Biochemist: Which surface does this 80-residue minibinder cover on its target, the non-homologous end-joining DNA ligase from Bacteroidota?

The target sequence is MEIAGIKISHPDKIIFPDLGLTKGEMVEYYEKISEYMLPHLKNRPLTLLRFPDGIEAEGFHQKNVFDYFPDFISRVEVPTESGNKMQFYCDSLESLIYFANQGTVSFHTWLARQDRLNEPDKVVFDLDPPDNGDFEEVKESAQLIKKYLRKKGKKPQLMTTGKTGLHIWYPAQRVKTFDERRDVIKSMALELEEMYPELLTTEVRIENRENKIFLDYLRNAYGQTSVCPYSLRSNASAGVATPLEWSELSAIDSADHYTYQNIFRRLGQK

The starting binder is MKLRIEIKEPSEDKIVDLAQKFFKENLEEVKKLEGEPIGFGPKYEEDKTYILIYGDNAKKLGELFIKFLEKEKLEYKLVE

Predicted complex (target, then binder):
């Protein structure tokens, strides 16, 4: 089995046991989704969540380049507190298939691009419900946050995470650093919590959330990542992080409404 | 399939530097390994640091890495 010039190792290995989904089928997913996914990956430093032996075994994160990486993998030098580290990004089908063949289930990107690492071009709010939370409350929260952001002059966009929550994000001009945006983003989250105190919390510790939806603004920081649109998730259903039009929100019943099994049916209906 | 190596005391940043040094110093031997692509990454649990090594080459890669750790005089424990 060969895809995009990459020889696929162990294509029959099971990655998602409940689905019987093989590594070969997961790599084919990334080939097929690539035209929708690559624009979201382009020029963004990347963290891979890898499960070489499937999602029920131990996985690990990888964000640094090692000397064995193929030359076609795009590299970016990232300043850190302890010095510069070599990281990577995905800007081609060949790179995407290489990473999928490494057993990557989930792709997570910076909110900034490789040419201006400290100046994000998007702001993300994550709506994270409590265990056994009502997804209708997550949908309600998303509508309230949409109205709030529009009043602030933003253009909010919606995405299911493919697991339990929703992302609401908006484009930003690359003129401020992550730190320069932090106080404003935090202020918006706290204002939303104050406006809807029975529904939303900004409390980070789960035990202090009082069964409310966690409005997570914390990934808006240098070196932090967010799940890439069209990435698979490491849940049993193989959920897909799915960009939605706001008009689609009423028709979904969970954050993993779209999965490996049905995402192409949705994309074909568009 | 997999090895799990506990490494004493290195910070996250030091683990990345250590891994880069390992692959640079052992690149010719690593390139000779056949089978599944290189599965090698840190895992942090309960204030402990592990290196997870996966794939067809996990035993050979693990042996190379352990020899490297001993050369660097770093404490380790093979867990799996």
């Amino acid at each position: 089995m060969e895809i995009a010039g990459i020889k696929i190792s162990h294509p029959d290995k099971i990655i998602f046991p409940d689905l019987g989904l093989t590594k070969g089928e997961m790599v084919e997913y990334y080939e097929k989704i690539s035209e929708y996914m690559l624009p979201h990956l382009k020029n963004r430093p990347l963290t891979l969540l890898r499960f070489p032996d499937g999602i029920e075994a131990e996985g690990f994160h990888q964000k640094n380049v090692f000397d064995y990486f193929p030359d076609f993998i795009s590299r970016v030098e990232v300043p850190t507190e302890s010095g510069n580290k070599m990281q990577f990004y995905c800007d081609s089908l060949e790179s995407l298939i290489y990473f999928a063949n490494q057993g990557t289930v989930s792709f997570h990107t910076w909110l900034a691009r490789q040419d201006r690492l400290n100046e994000p071009d998007k702001v993300v709010f994550d709506l994270d419900p409590p265990d056994n939370g009502d997804f209708e409350e997550v949908k309600e929260s998303a509508q309230l946050i949409k109205k709030y952001l529009r009043k602030k002059g933003k253009k909010p966009q919606l995405m299911t995470t493919g697991k339990t929550g929703l992302h609401i994000w908006y484009p930003a001009q690359r003129v401020k650093t992550f730190d320069e945006r932090r106080d404003v983003i935090k202020s918006m989250a706290l204002e939303l919590e104050e406006m809807y105190p029975e529904l939303l919390t900004t409390e980070v510790r789960i035990e202090n959330r009082e069964n409310k939806i966690f409005l997570d603004y914390l990934r808006n920081a240098y070196g932090q990542t967010s799940v890439c649109p069209y990435s698979l998730r490491s849940n049993a259903s193989a959920g897909v992080a799915t960009p939605l039009e706001w008009s689609e929100l009423s028709a979904i019943d969970s954050a993993d409404h779209y999965t490996y099994q049905n995402i192409f049916r949705r994309l074909g209906q568009k | 399939m997999k090895l799990r190596i506990e490494i004493k005391e290195p910070s996250e940043d030091k683990i990345v530097d250590l891994a880069q040094k390992f692959f640079k110093e052992n690149l010719e031997e690593v390139k000779k390994l056949e089978g599944e692509p290189i599965g090698f990454g840190p895992k942090y649990e309960e204030d402990k640091t592990y290196i997870l090594i996966y794939g067809d080459n996990a035993k050979k890669l693990g042996e190379l890495f352990i020899k490297f750790l001993e050369k660097e005089k770093l404490e380790y424990k093979l867990v799996e």

Structural biologist: It covers a surface made mostly of loops, where the target's P52, F60, F66 and Y68 lie among charged and polar residues such as R50, D53, E58 and Q102. The structures and effects on binding are a prediction model's presumably sensible guesses, and none is measured.

Biochemist: The first trial is V16E, in the binder's first helix. What happens?

Structural biologist: Predicted affinity decreases, so the starting design remains the current lead. Valine rests against the target's N64. Glutamate hydrogen-bonds to that residue and forms a salt bridge with target K63, while binder D13 loses contact with target K85. The new bonds may not repay the cost of stripping water from a charge.

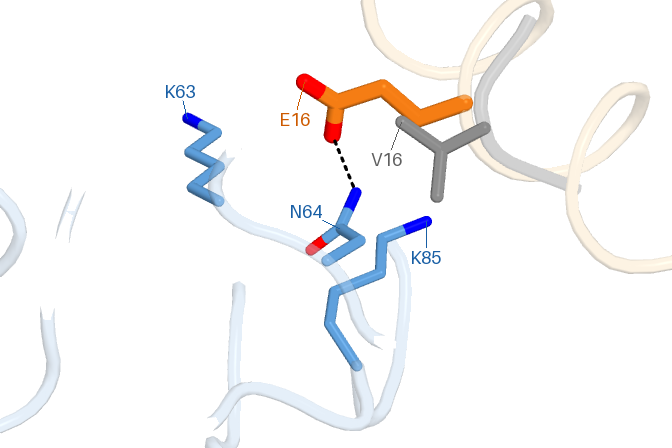
V16E is shown with target K63, N64 and K85, with the old side chain gray, the new one orange and target residues blue. Here and below, any dashes link polar atoms that lie close in one sampled model; a bond that most other predictions lack is treated as absent in the text.

Biochemist: What about I38E, in a binder loop?

Structural biologist: Predicted affinity hardly moves, and isoleucine stays. Both residues hydrogen-bond through their backbone to target R50. Glutamate gives up contact with the target's Y68 for a hydrogen bond to its H10 and a salt bridge with its K13, apparently an even exchange.

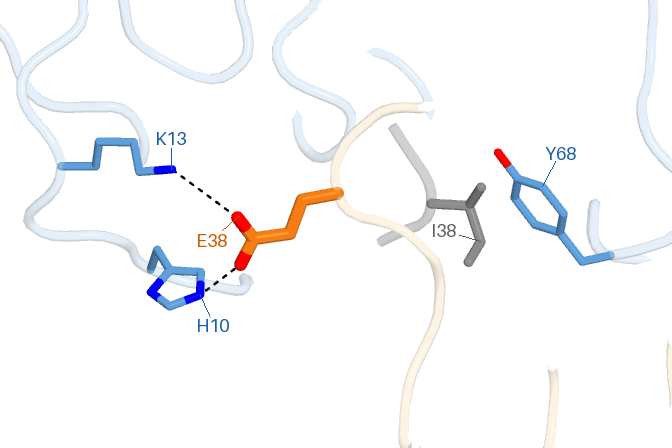
I38E appears beside target H10, K13 and Y68.

Biochemist: And Y54F, in the binder's third strand?

Structural biologist: Predicted affinity increases, making this the current lead. Tyrosine touches the target's P52, D53 and F60 and hydrogen-bonds to the backbone of its E58. Phenylalanine keeps only the contacts with P52 and F60. I infer that the ring's nonpolar fit is what counts, and that burying the hydroxyl costs more than its bond returns.

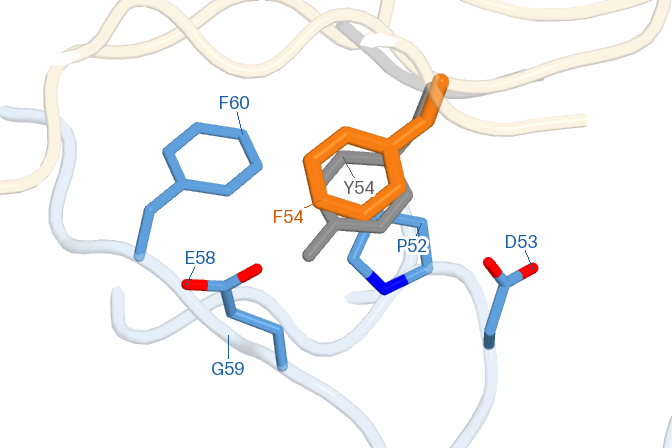
Y54F is shown among target P52, D53, E58, G59 and F60.

Biochemist: How does K43E, in the second strand, compare with that lead?

Structural biologist: Its predicted affinity is lower, so lysine is retained. Lysine donates a hydrogen bond to the backbone of target G59, whereas glutamate only grazes the target's G59 and F60. Losing that bond and placing a negative charge near target E58 probably both hurt.

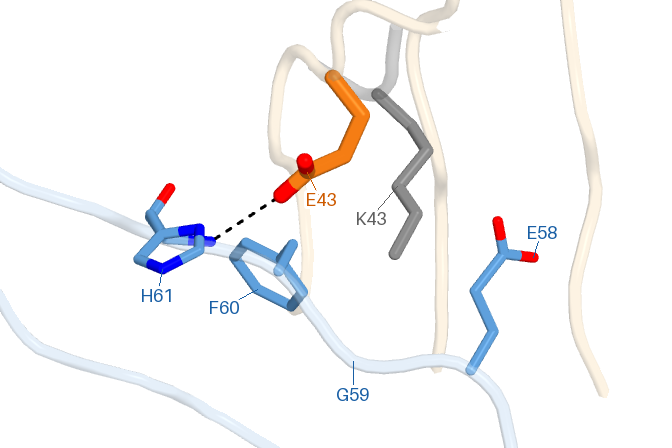
K43E is drawn with target E58, G59, F60 and H61.

Biochemist: What does A19Y do in the first helix?

Structural biologist: It leaves predicted affinity about the same and is not kept. Alanine already meets target F66, and tyrosine meets the same ring, so the extra bulk finds no new partner.

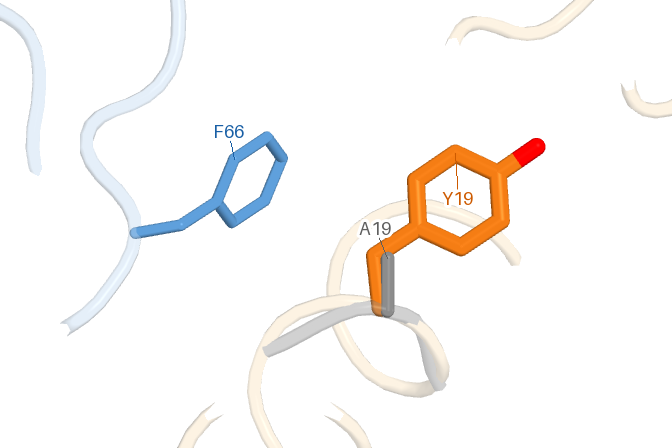
A19Y is shown next to target F66.

Biochemist: And the mutation F40L, in the second strand?

Structural biologist: Predicted affinity decreases, and phenylalanine stays. Either residue only brushes target F60, so direct contacts do not explain this. The effect may be indirect, since binder K43 loses its bond to target G59 and binder P37 loses contact with target N101, though other contacts form.

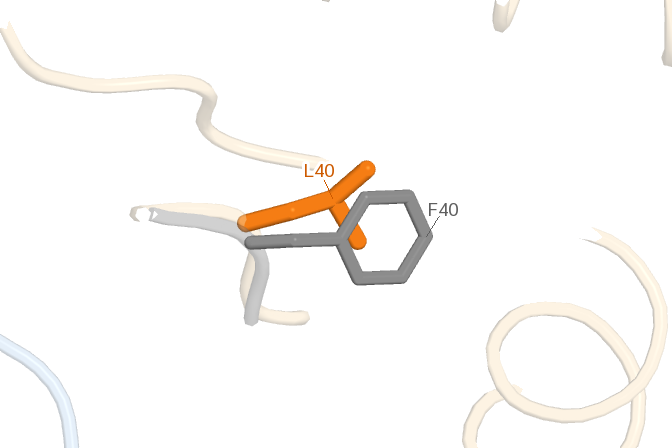
F40L is shown with no target residue near enough to draw.

Biochemist: What comes of F54W, back in the third strand?

Structural biologist: Predicted affinity is lower with tryptophan, so the current lead keeps phenylalanine. Both rings lie against the target's P52 and F60, but with tryptophan, binder E36 loses its hydrogen bond and packing with target H10. Perhaps the larger ring shifts how the binder sits.

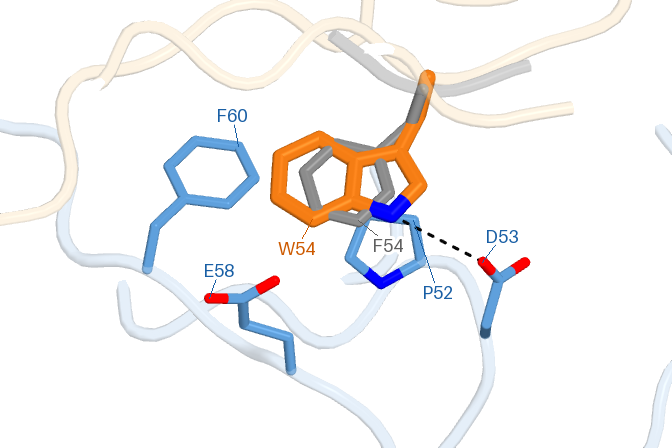
F54W appears with target P52, D53, E58 and F60.

Biochemist: How does the loop mutation E36S fare?

Structural biologist: Predicted affinity is essentially unchanged, as is the lead. Glutamate touches and hydrogen-bonds to target H10, while serine scarcely reaches the target's S9 and H10. That bond looks dispensable, although new packing between binder D56 and target H10 may compensate.

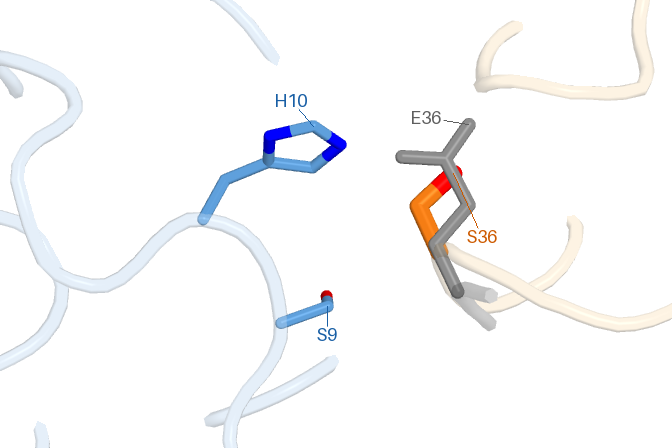
E36S is drawn beside target S9 and H10.

Biochemist: What about V16M in the first helix?

Structural biologist: Predicted affinity holds steady, and valine stays. Methionine only skims the target's N64 and F66, so valine's closer contact with N64 seems to contribute little.

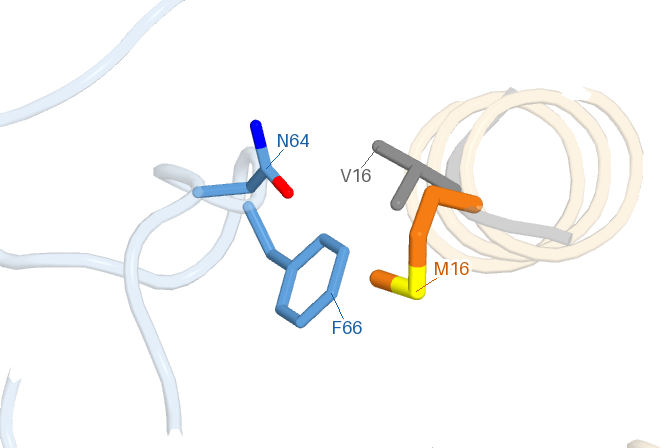
V16M is shown with target N64 and F66.

Biochemist: And K24N, farther along that helix?

Structural biologist: There is no real change in predicted affinity, and the mutation is dropped. Lysine hardly reaches target D67, whereas asparagine hydrogen-bonds to it. Such a bond may simply replace one with water.

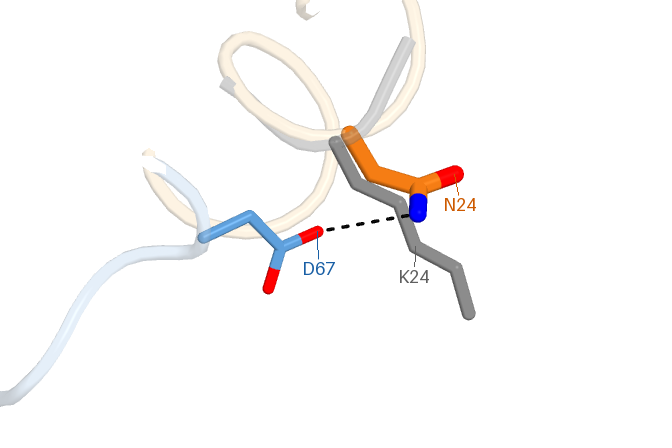
K24N appears alongside target D67.

Biochemist: What does the trial of F23L, in the same helix, show?

Structural biologist: Predicted affinity decreases sharply, so phenylalanine remains. Leucine still touches the target's F66 and Y68, as phenylalanine does, but binder L27 loses contact with target Y68, and binder P37 with target N101. A broad, flat ring probably fits this aromatic patch and seats the surrounding interface in a way leucine cannot.

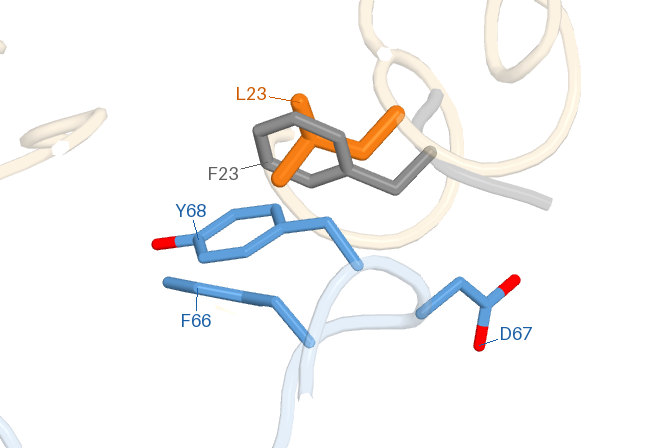
F23L is drawn with target F66, D67 and Y68.

Biochemist: What happens with G39H, in the second strand?

Structural biologist: Predicted affinity is higher, and G39H joins Y54F in the current lead. Glycine makes only glancing contact with target R50. Histidine hydrogen-bonds to that arginine and to the backbone of target Q102, and nestles against the target's P52 and Q102. It seems to fill unused space while finding partners for its polar ring.

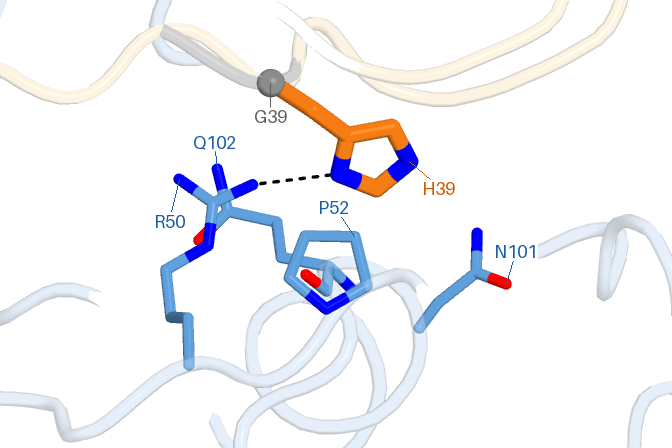
G39H is shown among target R50, P52, N101 and Q102.

Biochemist: How does Q20V, in the first helix, compare with this lead?

Structural biologist: Predicted affinity is similar, so glutamine stays. Valine loses the hydrogen bond to the backbone of target V65 but preserves contact with target F66, suggesting that the bond is not essential.

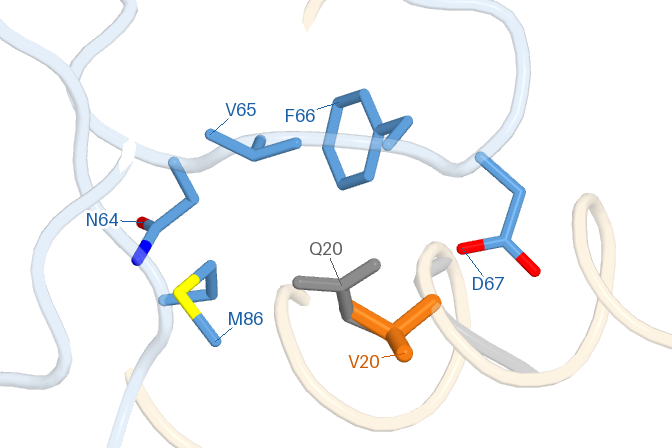
Q20V appears with target N64, V65, F66, D67 and M86.

Biochemist: And G35P, in a binder loop?

Structural biologist: It makes little difference to predicted affinity and is not adopted. Glycine grazes target S9 and proline grazes target K7, so the position appears peripheral.

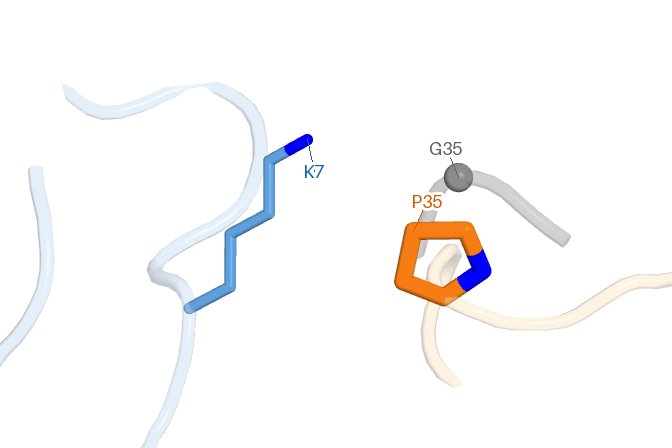
G35P is shown near target K7.

Biochemist: What about R4K, in the first strand?

Structural biologist: Predicted affinity stays level, and arginine is kept. Both residues form a salt bridge with target E58, and lysine also lies against it. Either positive side chain seems to serve.

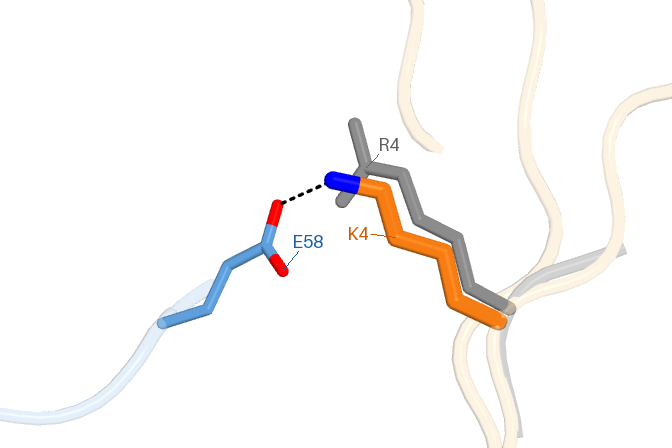
R4K is drawn beside target E58.

Biochemist: What does V16A do in the first helix?

Structural biologist: Predicted affinity is about the same, so the current lead stands. Alanine loosens valine's contact with target N64, and binder K43 loses its salt bridge with target E58, among other shifts. Since alanine and methionine are both tolerated, glutamate's earlier penalty more likely reflects charge than size.

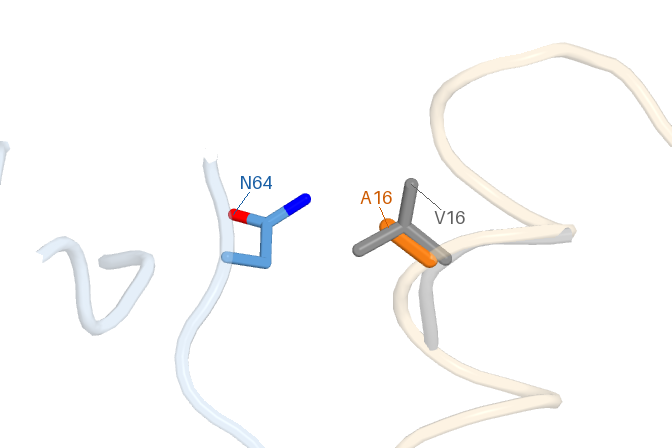
V16A is shown next to target N64.

Biochemist: And L52I, in the third strand?

Structural biologist: Predicted affinity shows no clear shift, and leucine stays. Both isomers rest against target E58, so the position of the branch seems unimportant.

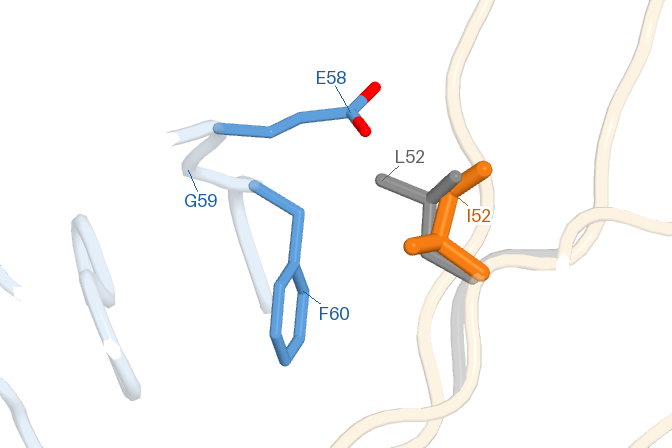
L52I appears with target E58, G59 and F60.

Biochemist: Which design comes out best overall?

Structural biologist: The one carrying Y54F and G39H. Its predicted affinity is far higher than the starting design's, and its interface is modelled with confidence.

Its sequence is MKLRIEIKEPSEDKIVDLAQKFFKENLEEVKKLEGEPIHFGPKYEEDKTYILIFGDNAKKLGELFIKFLEKEKLEYKLVE

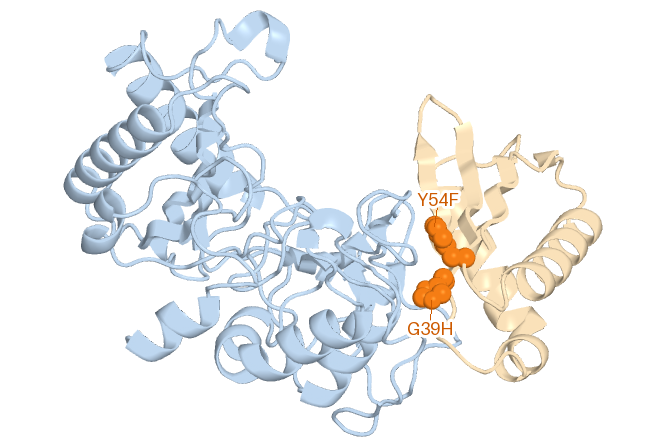
The whole final complex has the target in pale blue and the binder in pale orange, with the Y54F and G39H side chains as orange spheres.

Biochemist: So what does this target want from a binder?

Structural biologist: The predictions favor well-fitted rings at three binder positions: F23 against the target's F66 and Y68, F54 against its P52 and F60, and H39 bonding to its R50 and Q102. They also favor keeping binder F40, perhaps as structural support, and binder K43 beside the target's E58 and G59. At binder position 4, arginine and lysine both supply a salt bridge.

They disfavor glutamate at binder positions 16 and 43, leucine at 40 and especially 23, and tyrosine or tryptophan in place of phenylalanine at 54. An added hydrogen bond or salt bridge does not reliably raise predicted affinity here, and how well the side chain fits its site appears to matter more.